Scientist: The target is the bacterial CRISPR system Cms protein Csm2.

Target sequence: MSYQSSPRPQYQGNRPTGQSSQSNEPPVINDETLKKIVVDGNAELIVQEADRIGKLLVQGGDSDKLSTSQIRAIFGEVRKIQGQIAIPEHTGNPETVQKIKERAFRRLHLLIPKMKYRVAKEKEKPGIKNLVKVLVPALEQVFASGVDKSEKEKRFGYFVEFFEAILAYHRAYGGK

Starting minibinder: QYDEEFFSEEDEEFFEDFAEVLEDLAERYGEDFEKLISMFAKLLEDGEDGYDPYFYEDFQEKLEEIIKSNQ

Predicted complex (target, then binder):
Amino acid sequence: MSYQSSPRPQYQGNRPTGQSSQSNEPPVINDETLKKIVVDGNAELIVQEADRIGKLLVQGGDSDKLSTSQIRAIFGEVRKIQGQIAIPEHTGNPETVQKIKERAFRRLHLLIPKMKYRVAKEKEKPGIKNLVKVLVPALEQVFASGVDKSEKEKRFGYFVEFFEAILAYHRAYGGK
Amino acid sequence: QYDEEFFSEEDEEFFEDFAEVLEDLAERYGEDFEKLISMFAKLLEDGEDGYDPYFYEDFQEKLEEIIKSNQ
């Protein structure tokens, strides 16, 4: 992928002024594997990829690697959202329960731009970037076009299993 | 103990305001909230080199332009 960055023309005439519109770095996990994890709930791939990613997240110097506290902070928000989505329908007024679940899915969806923004601000911290390169495309499977609420709940469940496994392997490989 | 948050307090406050703006835009233009989140996430698609310090001053105007162009 080539980058073209000239903001003003040089005397080279009609030189194109386009610029790279996408990241040049390879993905941490490909879309086919993510679909098997988040859409299909493939238990073997959940474990295998969480193992590999957990190891990746502890690599680098102390200032570069992702701490357990940072992963737990974002996972804690995910678990809070999960609790709101899992509210039993018979708990109260059906309209109130529906609104709580709707807001919970909205908060989950908003994590995508929040994480992209975090990476844009801290692009020199490889651990955070690598985690986001997993979580964003995984959440995009949850919110893929045409997915109804029941399917979103199923995919979110698999997403949580995957994320929890990543956290566990990160600790196992010496994350602090 | 130590404060090792994933999102800063400043970012949390911004995204709280952001969610309110998206809710207002969705109501005013009859748009789906999920669609607006996806449109905004695409504005951040260039993540590596896509940081724009002025983006958050103009994001509502940019989103409104995109919404209007899709109608």
């Amino acid at each position: 992928m080539s980058y073209q960055s000239s903001p003003r023309p040089q005397y080279q005439g009609n030189r194109p002024t386009g610029q790279s519109s996408q990241s040049n770095e390879p993905p941490v996990i490909n879309d086919e594997t993510l679909k098997k994890i988040v859409v299909d709930g493939n238990a073997e791939l959940i474990v295998q990829e969480a193992d590999r990613i957990g190891k990746l997240l502890v690599q680098g110097g102390d200032s570069d690697k992702l701490s357990t506290s940072q992963i737990r902070a974002i996972f804690g928000e995910v678990r809070k959202i999960q609790g709101q989505i899992a509210i039993p329908e018979h708990t109260g007024n059906p309209e109130t329960v529906q609104k709580i679940k709707e807001r919970a899915f909205r908060r989950l969806h908003l994590l995508i731009p929040k994480m992209k923004y975090r990476v844009a601000k801290e692009k020199e911290k490889p651990g955070i970037k690598n985690l986001v390169k997993v979580l964003v495309p995984a959440l995009e499977q949850v919110f893929a076009s045409g997915v109804d609420k029941s399917e979103k709940e199923k995919r979110f469940g698999y997403f949580v299993e995957f994320f929890e496994a990543i956290l566990a392997y990160h600790r196992a490989y010496g994350g602090k | 103990q130590y404060d090792e948050e994933f999102f800063s307090e400043e970012d949390e406050e911004f995204f709280e305001d952001f969610a309110e703006v998206l809710e207002d835009l969705a109501e005013r233009y009859g748009e789906d909230f999920e669609k607006l989140i996806s449109m905004f996430a695409k504005l951040l698609e260039d993540g590596e080199d896509g940081y724009d310090p002025y983006f958050y001053e103009d994001f509502q105007e940019k989103l409104e332009e995109i919404i209007k162009s899709n109608q």

All structures and binding changes here are computed predictions, not measurements.

Weaker or stronger: the binder with Glu4Arg, Asp11Gln and Glu48Ser?

Colleague: Weaker, by prediction, so the starting design remains the current lead. Gln11, in the binder's first helix, still touches the target's Tyr117 but loses the salt bridge to Lys121. The two loop changes remove hydrogen bonds to the target's Ser67 and Lys123. Removing acidic groups may be costly against such a basic surface, though the three effects can't be separated.

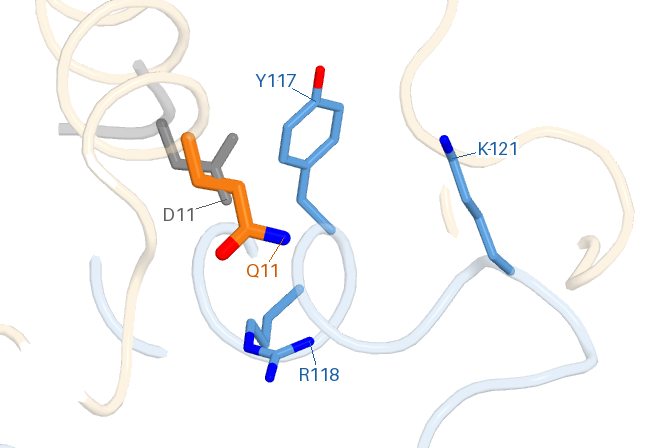
Asp11Gln, with the old side chain gray, the new one orange, and target residues Tyr117, Arg118 and Lys121 blue. The close-ups each come from a single predicted structure, whose polar contacts are dashed; the text counts only contacts that most of the models share.

Scientist: Could Gln1Ser, Phe18Leu and Glu45Asp weaken the interaction?

Colleague: Unlikely; they are predicted to strengthen it, and this variant becomes the current lead. In the binder's second helix, Glu45 only grazes the target's Lys116, whereas the shorter Asp45 forms a salt bridge with it. Binder position 1 makes no lasting contact either way, and Leu18 retains little of the phenylalanine's contact with the target's Leu110. The salt bridge is a plausible cause, but it isn't tested alone.

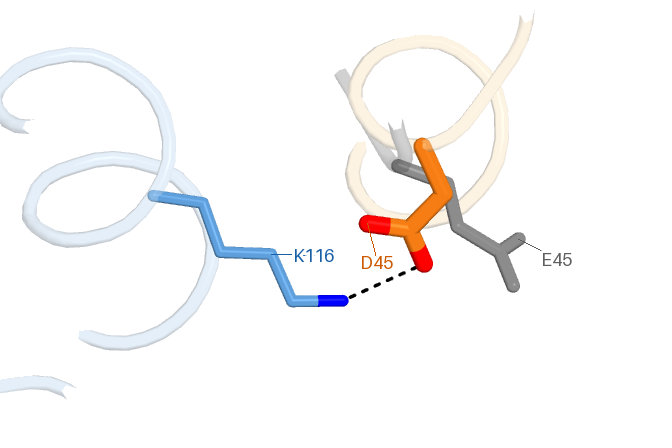
Glu45Asp beside the target's Lys116.

Scientist: Would you expect Asp11Ala, Glu34Thr and Glu48Leu to help the binder engage the target?

Colleague: No, modelled engagement seems unaffected, and they aren't kept. The binder gives up salt bridges to the target's Lys121 and Lys152, while its loop residue Leu48 gains contact with the target's Tyr117 and Ala120 in a shifted pose. New hydrophobic contact may offset the lost charge pairs.

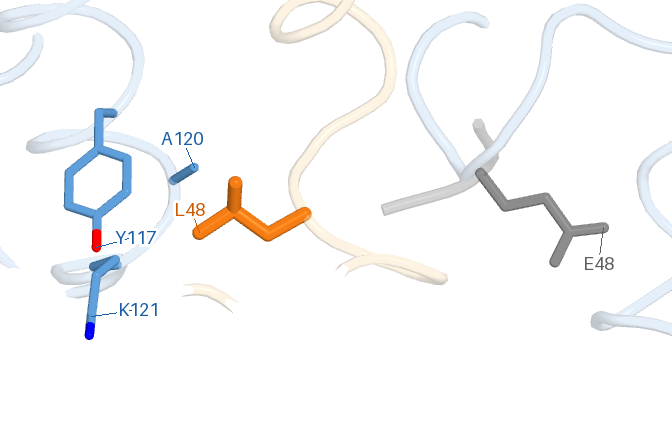
Glu48Leu near target Tyr117, Ala120 and Lys121, with the old binder laid onto the new pose.

Scientist: What does Ala41Thr do to affinity?

Colleague: It raises predicted affinity and joins the current lead. In the binder's second helix, alanine rests on the target's Pro113, while threonine lies against Lys116 instead. The larger, branched side chain may fit better along that lysine's hydrocarbon stem.

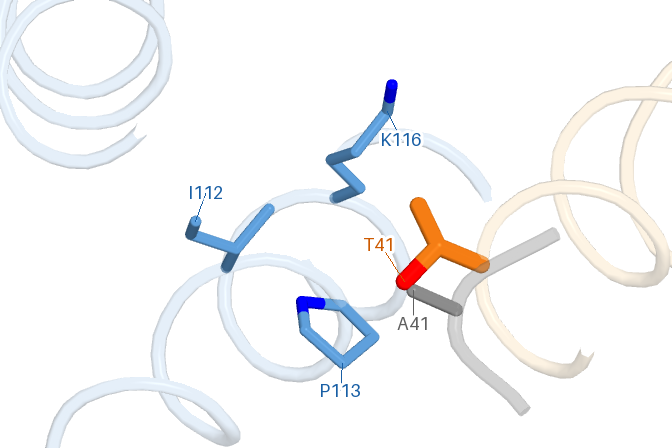
Ala41Thr with target Ile112, Pro113 and Lys116.

Scientist: Would you expect Phe7Ile, Glu34Val and Ile37Phe to destabilise the complex?

Colleague: Yes, the predicted complex is greatly destabilised, so they are dropped. In the current lead, the binder's Phe7 nestles among the target's Ile74, Leu111, Lys114, Met115 and Arg118. Binder Glu34 pairs with target Lys152, and binder Ile37 meets target His109, Leu110 and Pro113. All three sites are altered at once, and the variant can't be placed reliably enough to describe new contacts.

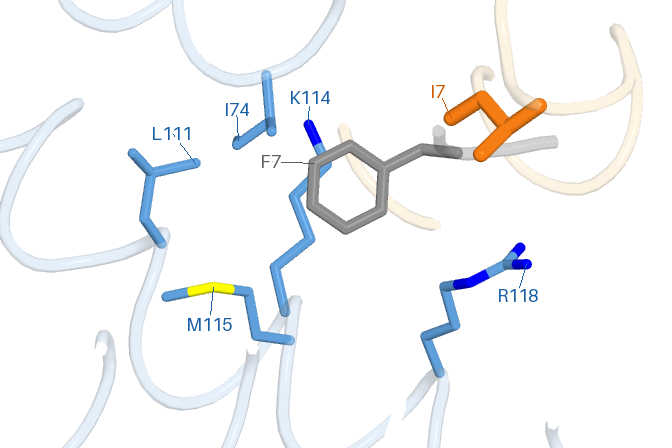
Phe7Ile laid onto the earlier pose, with target Ile74, Leu111, Lys114, Met115 and Arg118.

Scientist: What happens to binding if we go with Phe7Met, Phe15Met and Asp46Ile?

Colleague: Predicted binding gets much weaker, and the current lead stands. The binder's Met7 touches only the target's Lys114 and Tyr117. Met15, in the first helix, keeps target Lys114 but loses Pro113 and Tyr117, while binder position 46 stays out of contact. Flexible methionines may be poor substitutes for broad, rigid rings here.

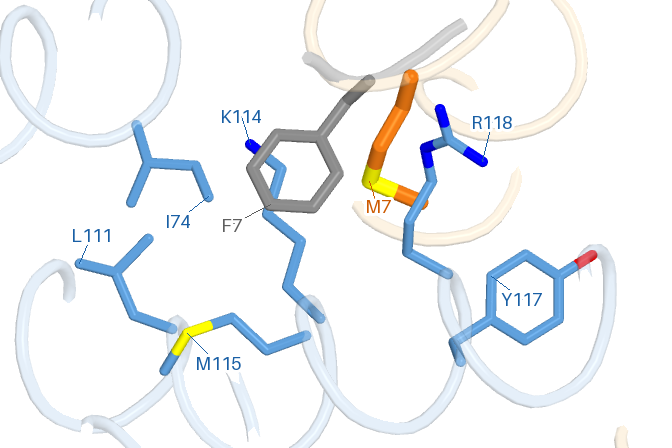
Phe7Met with target Ile74, Leu111, Lys114, Met115, Tyr117 and Arg118.

Scientist: Weaker or stronger with Phe40Leu, Leu44Ile and Tyr51Ala?

Colleague: Stronger in the prediction, and all three enter the current lead. In the binder's second helix, Leu40 keeps the contact with target Pro113, while Ile44 reaches target Lys116 and Tyr117 as well as Pro113. The binder shifts, losing its position 51 contact with Tyr117 and its Glu23 salt bridge to target Arg106. A better-seated helix may outweigh those losses, though no single change can take the credit.

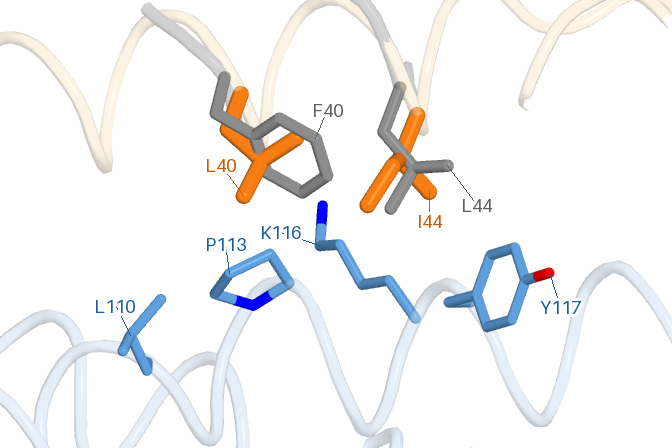
Leu44Ile and Phe40Leu with target Leu110, Pro113, Lys116 and Tyr117.

Scientist: Could Phe6Leu, Phe7Leu and Glu48Ala weaken the interaction?

Colleague: Yes, they are predicted to weaken it, and aren't kept. In the binder's opening loop, position 6 loses the target's Gln70 and Ile128, and position 7 loses Ile74, Leu111 and Met115. Binder Ala48 gains a backbone hydrogen bond to target Lys123, apparently too little to make up for the missing rings.

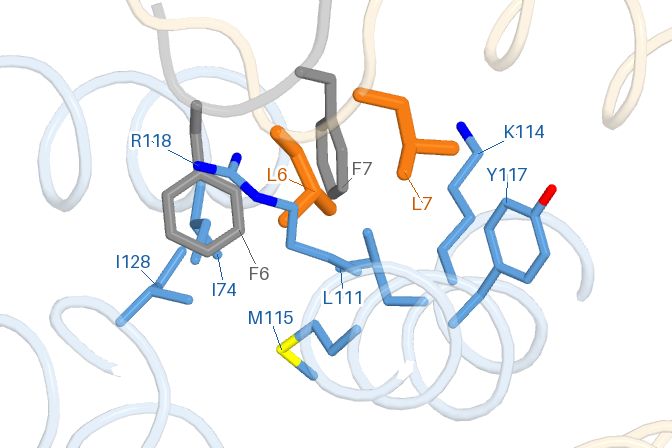
Phe6Leu and Phe7Leu with target residues including Ile74, Leu111, Met115 and Ile128.

Scientist: Would you expect Phe6Leu alone to help engagement?

Colleague: No, it is expected to hinder engagement, so the binder keeps Phe6. Leucine preserves contact with the target's Ile74 and Ile128 and the backbone hydrogen bond to Arg118, but loses Gln70. The neighbouring binder Phe7 also slips off target Ile74 and Leu111, suggesting that one ring helps position the other.

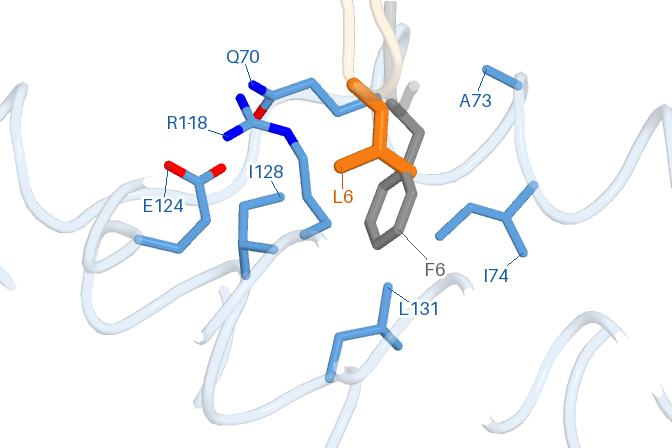
Phe6Leu with target residues including Gln70, Ile74, Arg118 and Ile128.

Scientist: What do Phe6Asp, Phe15Asp and Phe33Tyr do to affinity?

Colleague: They sharply reduce computed affinity and are discarded. The binder's Asp6 leaves the patch around target Ile74 for a salt bridge with Lys125, and binder Asp15 has no lasting contact. Binder Tyr33 meets target Arg106 as the phenylalanine does. Even on a basic target, carboxylates seem unable to replace rings that cover nonpolar surface.

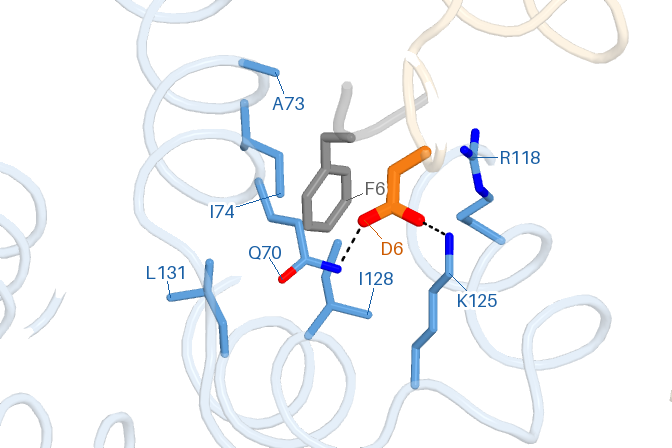
Phe6Asp with target residues including Gln70, Ile74, Lys125 and Ile128.

Scientist: Would you expect Phe7Leu alone to destabilise the complex?

Colleague: Yes, the modelled complex is less stable, so the binder keeps Phe7. Leucine holds on to the target's Lys114 and Arg118 and picks up Tyr117, but loses Ile74, Leu111 and Met115. Being hydrophobic appears insufficient: the side chain probably needs the ring's reach and shape to fill that pocket.

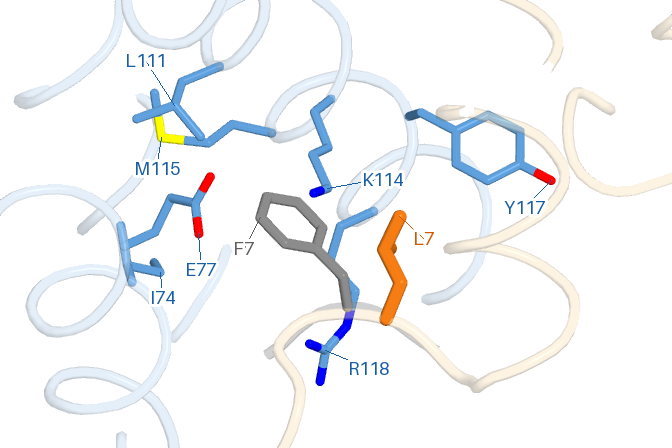
Phe7Leu with target residues including Ile74, Leu111, Met115 and Tyr117.

Scientist: What happens to binding with Ala19Glu?

Colleague: Nothing really; predicted binding is roughly unchanged, and alanine stays. This position in the binder's first helix goes from skimming the target's Leu110 to resting against it and forming a salt bridge with Arg107. Those added contacts don't explain the lack of gain.

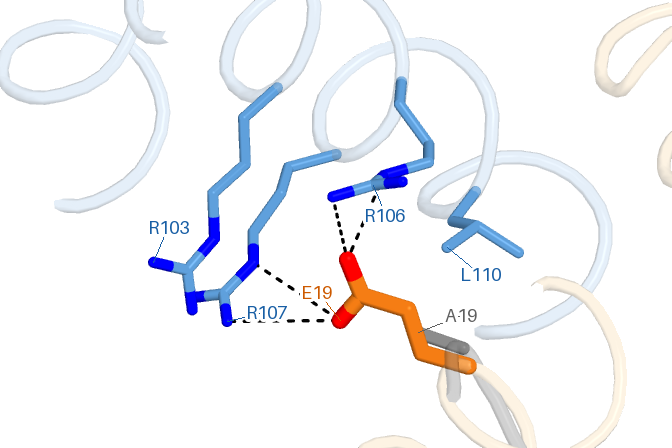
Ala19Glu with target Arg103, Arg106, Arg107 and Leu110.

Scientist: Weaker or stronger: the binder with Tyr2Asn?

Colleague: Neither, as modelled, so the current lead stands. The binder's Tyr2 only brushes the target's Ser69, and asparagine makes no consistent contact. There seems to be little to lose at this end of the loop.

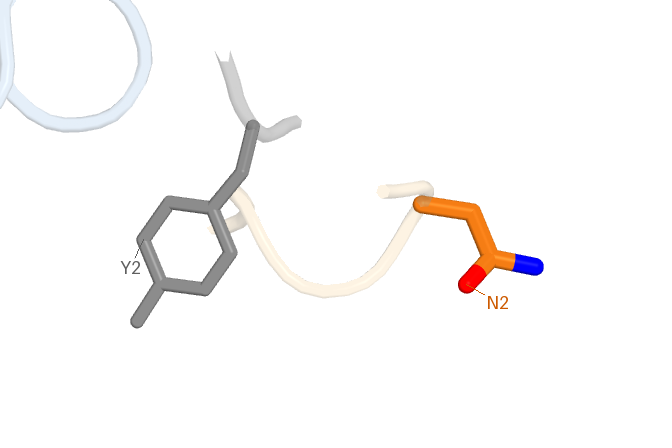
Tyr2Asn, with the old binder laid onto the new pose and no target residue close enough to draw.

Scientist: Could Glu4Asn, Phe7Leu and Glu31Ile weaken the interaction?

Colleague: Yes, a weaker interaction is predicted, and none is kept. The binder's Asn4 loses the hydrogen bond to target Gln70, and its Leu7 again misses target Ile74, Leu111 and Met115. Binder position 31 stays off the interface. Phe7Leu is unfavourable alone, so it could account for the result.

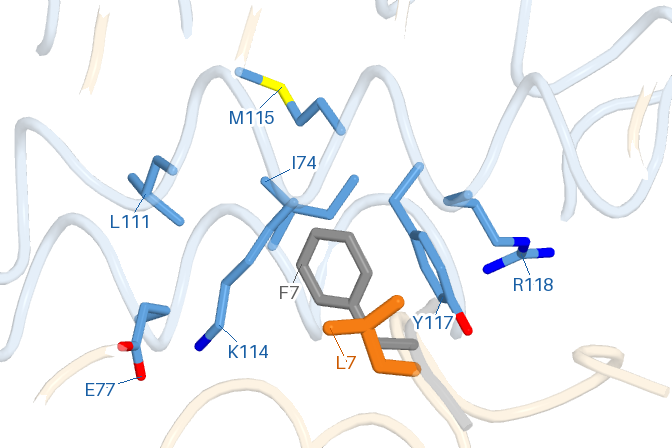
Phe7Leu with target residues including Ile74, Lys114, Met115 and Arg118.

Scientist: Would you expect Tyr2Trp, Phe7Asp and Ile37Glu to help engagement?

Colleague: No, they are predicted to hinder it severely and are dropped. No dependable bound arrangement emerges, so the new contacts are unknown. The binder's Phe7 and Ile37 normally cover nonpolar surface, including the target's Leu111 and Leu110 respectively. Burying charges there would probably carry a heavy cost in lost hydration.

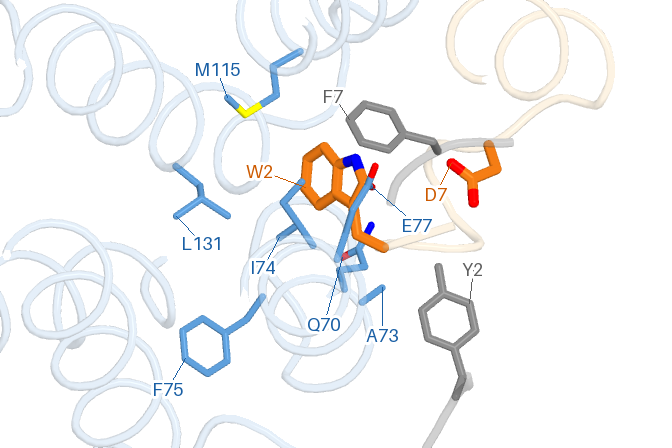
Tyr2Trp and Phe7Asp laid onto the earlier pose, with target residues including Gln70, Ile74 and Met115.

Scientist: What do Glu4Asn, Glu34Leu and Tyr56Trp do to affinity?

Colleague: They greatly reduce predicted affinity, so the current lead stays. Binder position 4 loses its hydrogen bond to target Gln70, and position 34 its salt bridge to target Lys152, while binder Trp56 still meets target Tyr117. The polar losses may matter, but other salt bridges form and the variant containing Glu34Thr tolerates losing Lys152. The contacts don't fully explain so large a drop.

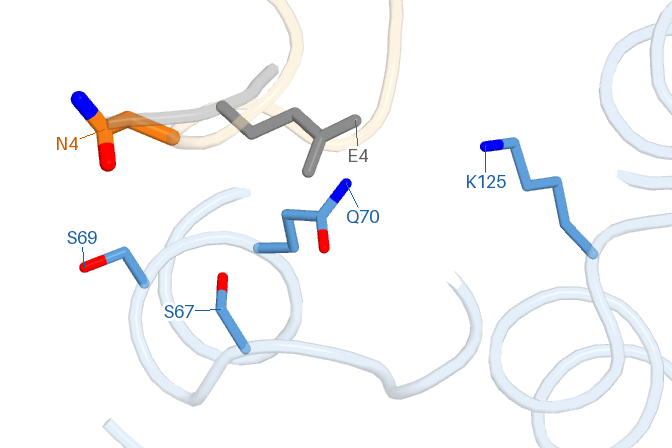
Glu4Asn with target Ser67, Ser69, Gln70 and Lys125.

Scientist: Would you expect Ala19Leu to destabilise the complex?

Colleague: No, computed stability stays about the same, and it isn't adopted. Where the binder's alanine hardly reaches the target's Leu110, leucine contacts Arg103, Arg107 and Leu110. As with glutamate, more contact brings no clear benefit, suggesting that this patch contributes little.

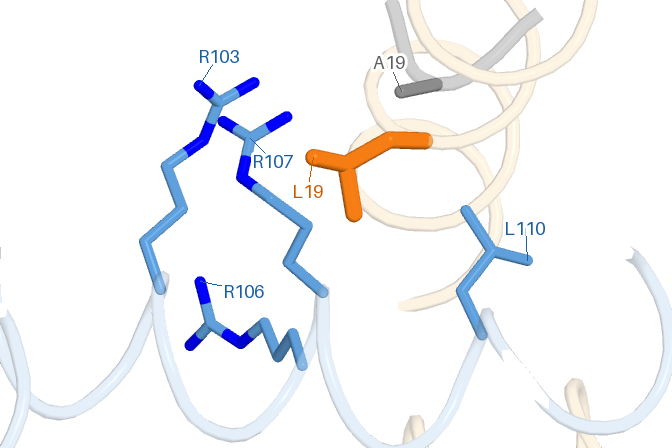
Ala19Leu with target Arg103, Arg106, Arg107 and Leu110.

Scientist: What happens if we go with Asp3Ser, Phe15Trp and Ile37Gln?

Colleague: Binding is predicted to get much weaker, so they aren't kept. Binder position 3 loses only a glancing contact with target Ser69, and Trp15 retains the target's Pro113, Lys114 and Tyr117. Binder Gln37 loses target Leu110, and the shifted pose draws binder Phe7 off target Met115. The polar glutamine, the bulkier tryptophan or both could be responsible.

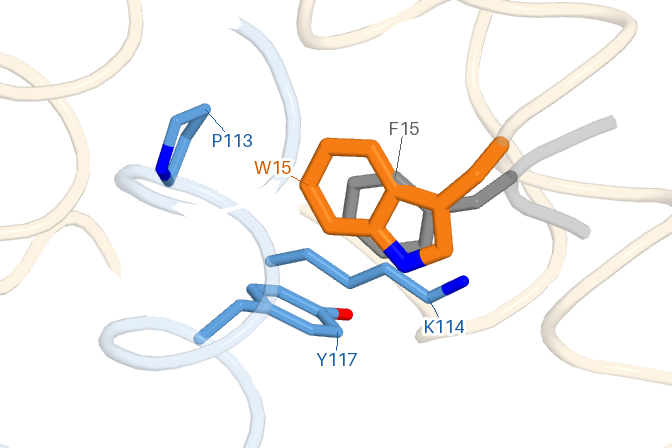
Phe15Trp with target Pro113, Lys114 and Tyr117.

Scientist: Which design comes out best overall?

Colleague: The one carrying Gln1Ser, Phe18Leu, Phe40Leu, Ala41Thr, Leu44Ile, Glu45Asp and Tyr51Ala. Its predicted binding is far better than the starting design's, and its interface is modelled with confidence.

Final sequence: SYDEEFFSEEDEEFFEDLAEVLEDLAERYGEDFEKLISMLTKLIDDGEDGADPYFYEDFQEKLEEIIKSNQ

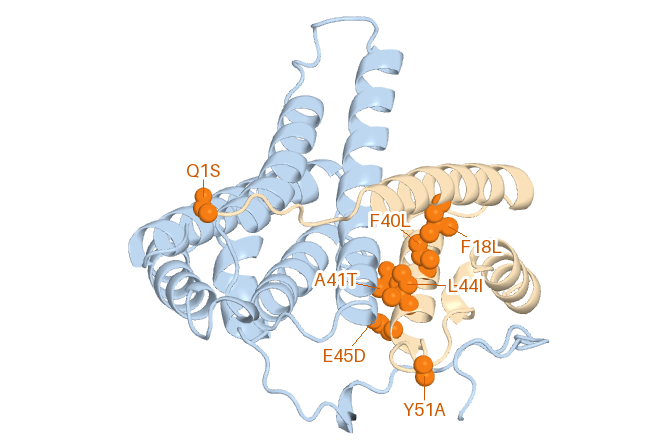
The final complex, with the target pale blue, the binder pale orange and side chains that differ from the start as orange spheres.

Scientist: So what does this target want from a binder?

Colleague: The predictions favour phenylalanine at binder positions 6 and 7, against the nonpolar surface around the target's Ile74, Leu111, Met115 and Ile128. Even leucine falls short at either position. They also favour keeping the binder's Phe15 and Ile37 around target Pro113, though that evidence comes from combined changes.

Along the binder's second helix, Thr41 helps on its own. Aliphatic side chains at 40 and 44 and aspartate at 45 belong to favourable combinations, together covering the target's Pro113, Lys116 and Tyr117. The binder's acidic Glu4, Asp11 and Glu34 look worth retaining opposite target Gln70, Lys121 and Lys152, although none is tested alone.

Extra contacts from binder position 19 bring no predicted gain. Above all, the predictions argue against shrinking the binder's rings at 6, 7 and 15, or putting charged or polar side chains at those positions or at 37.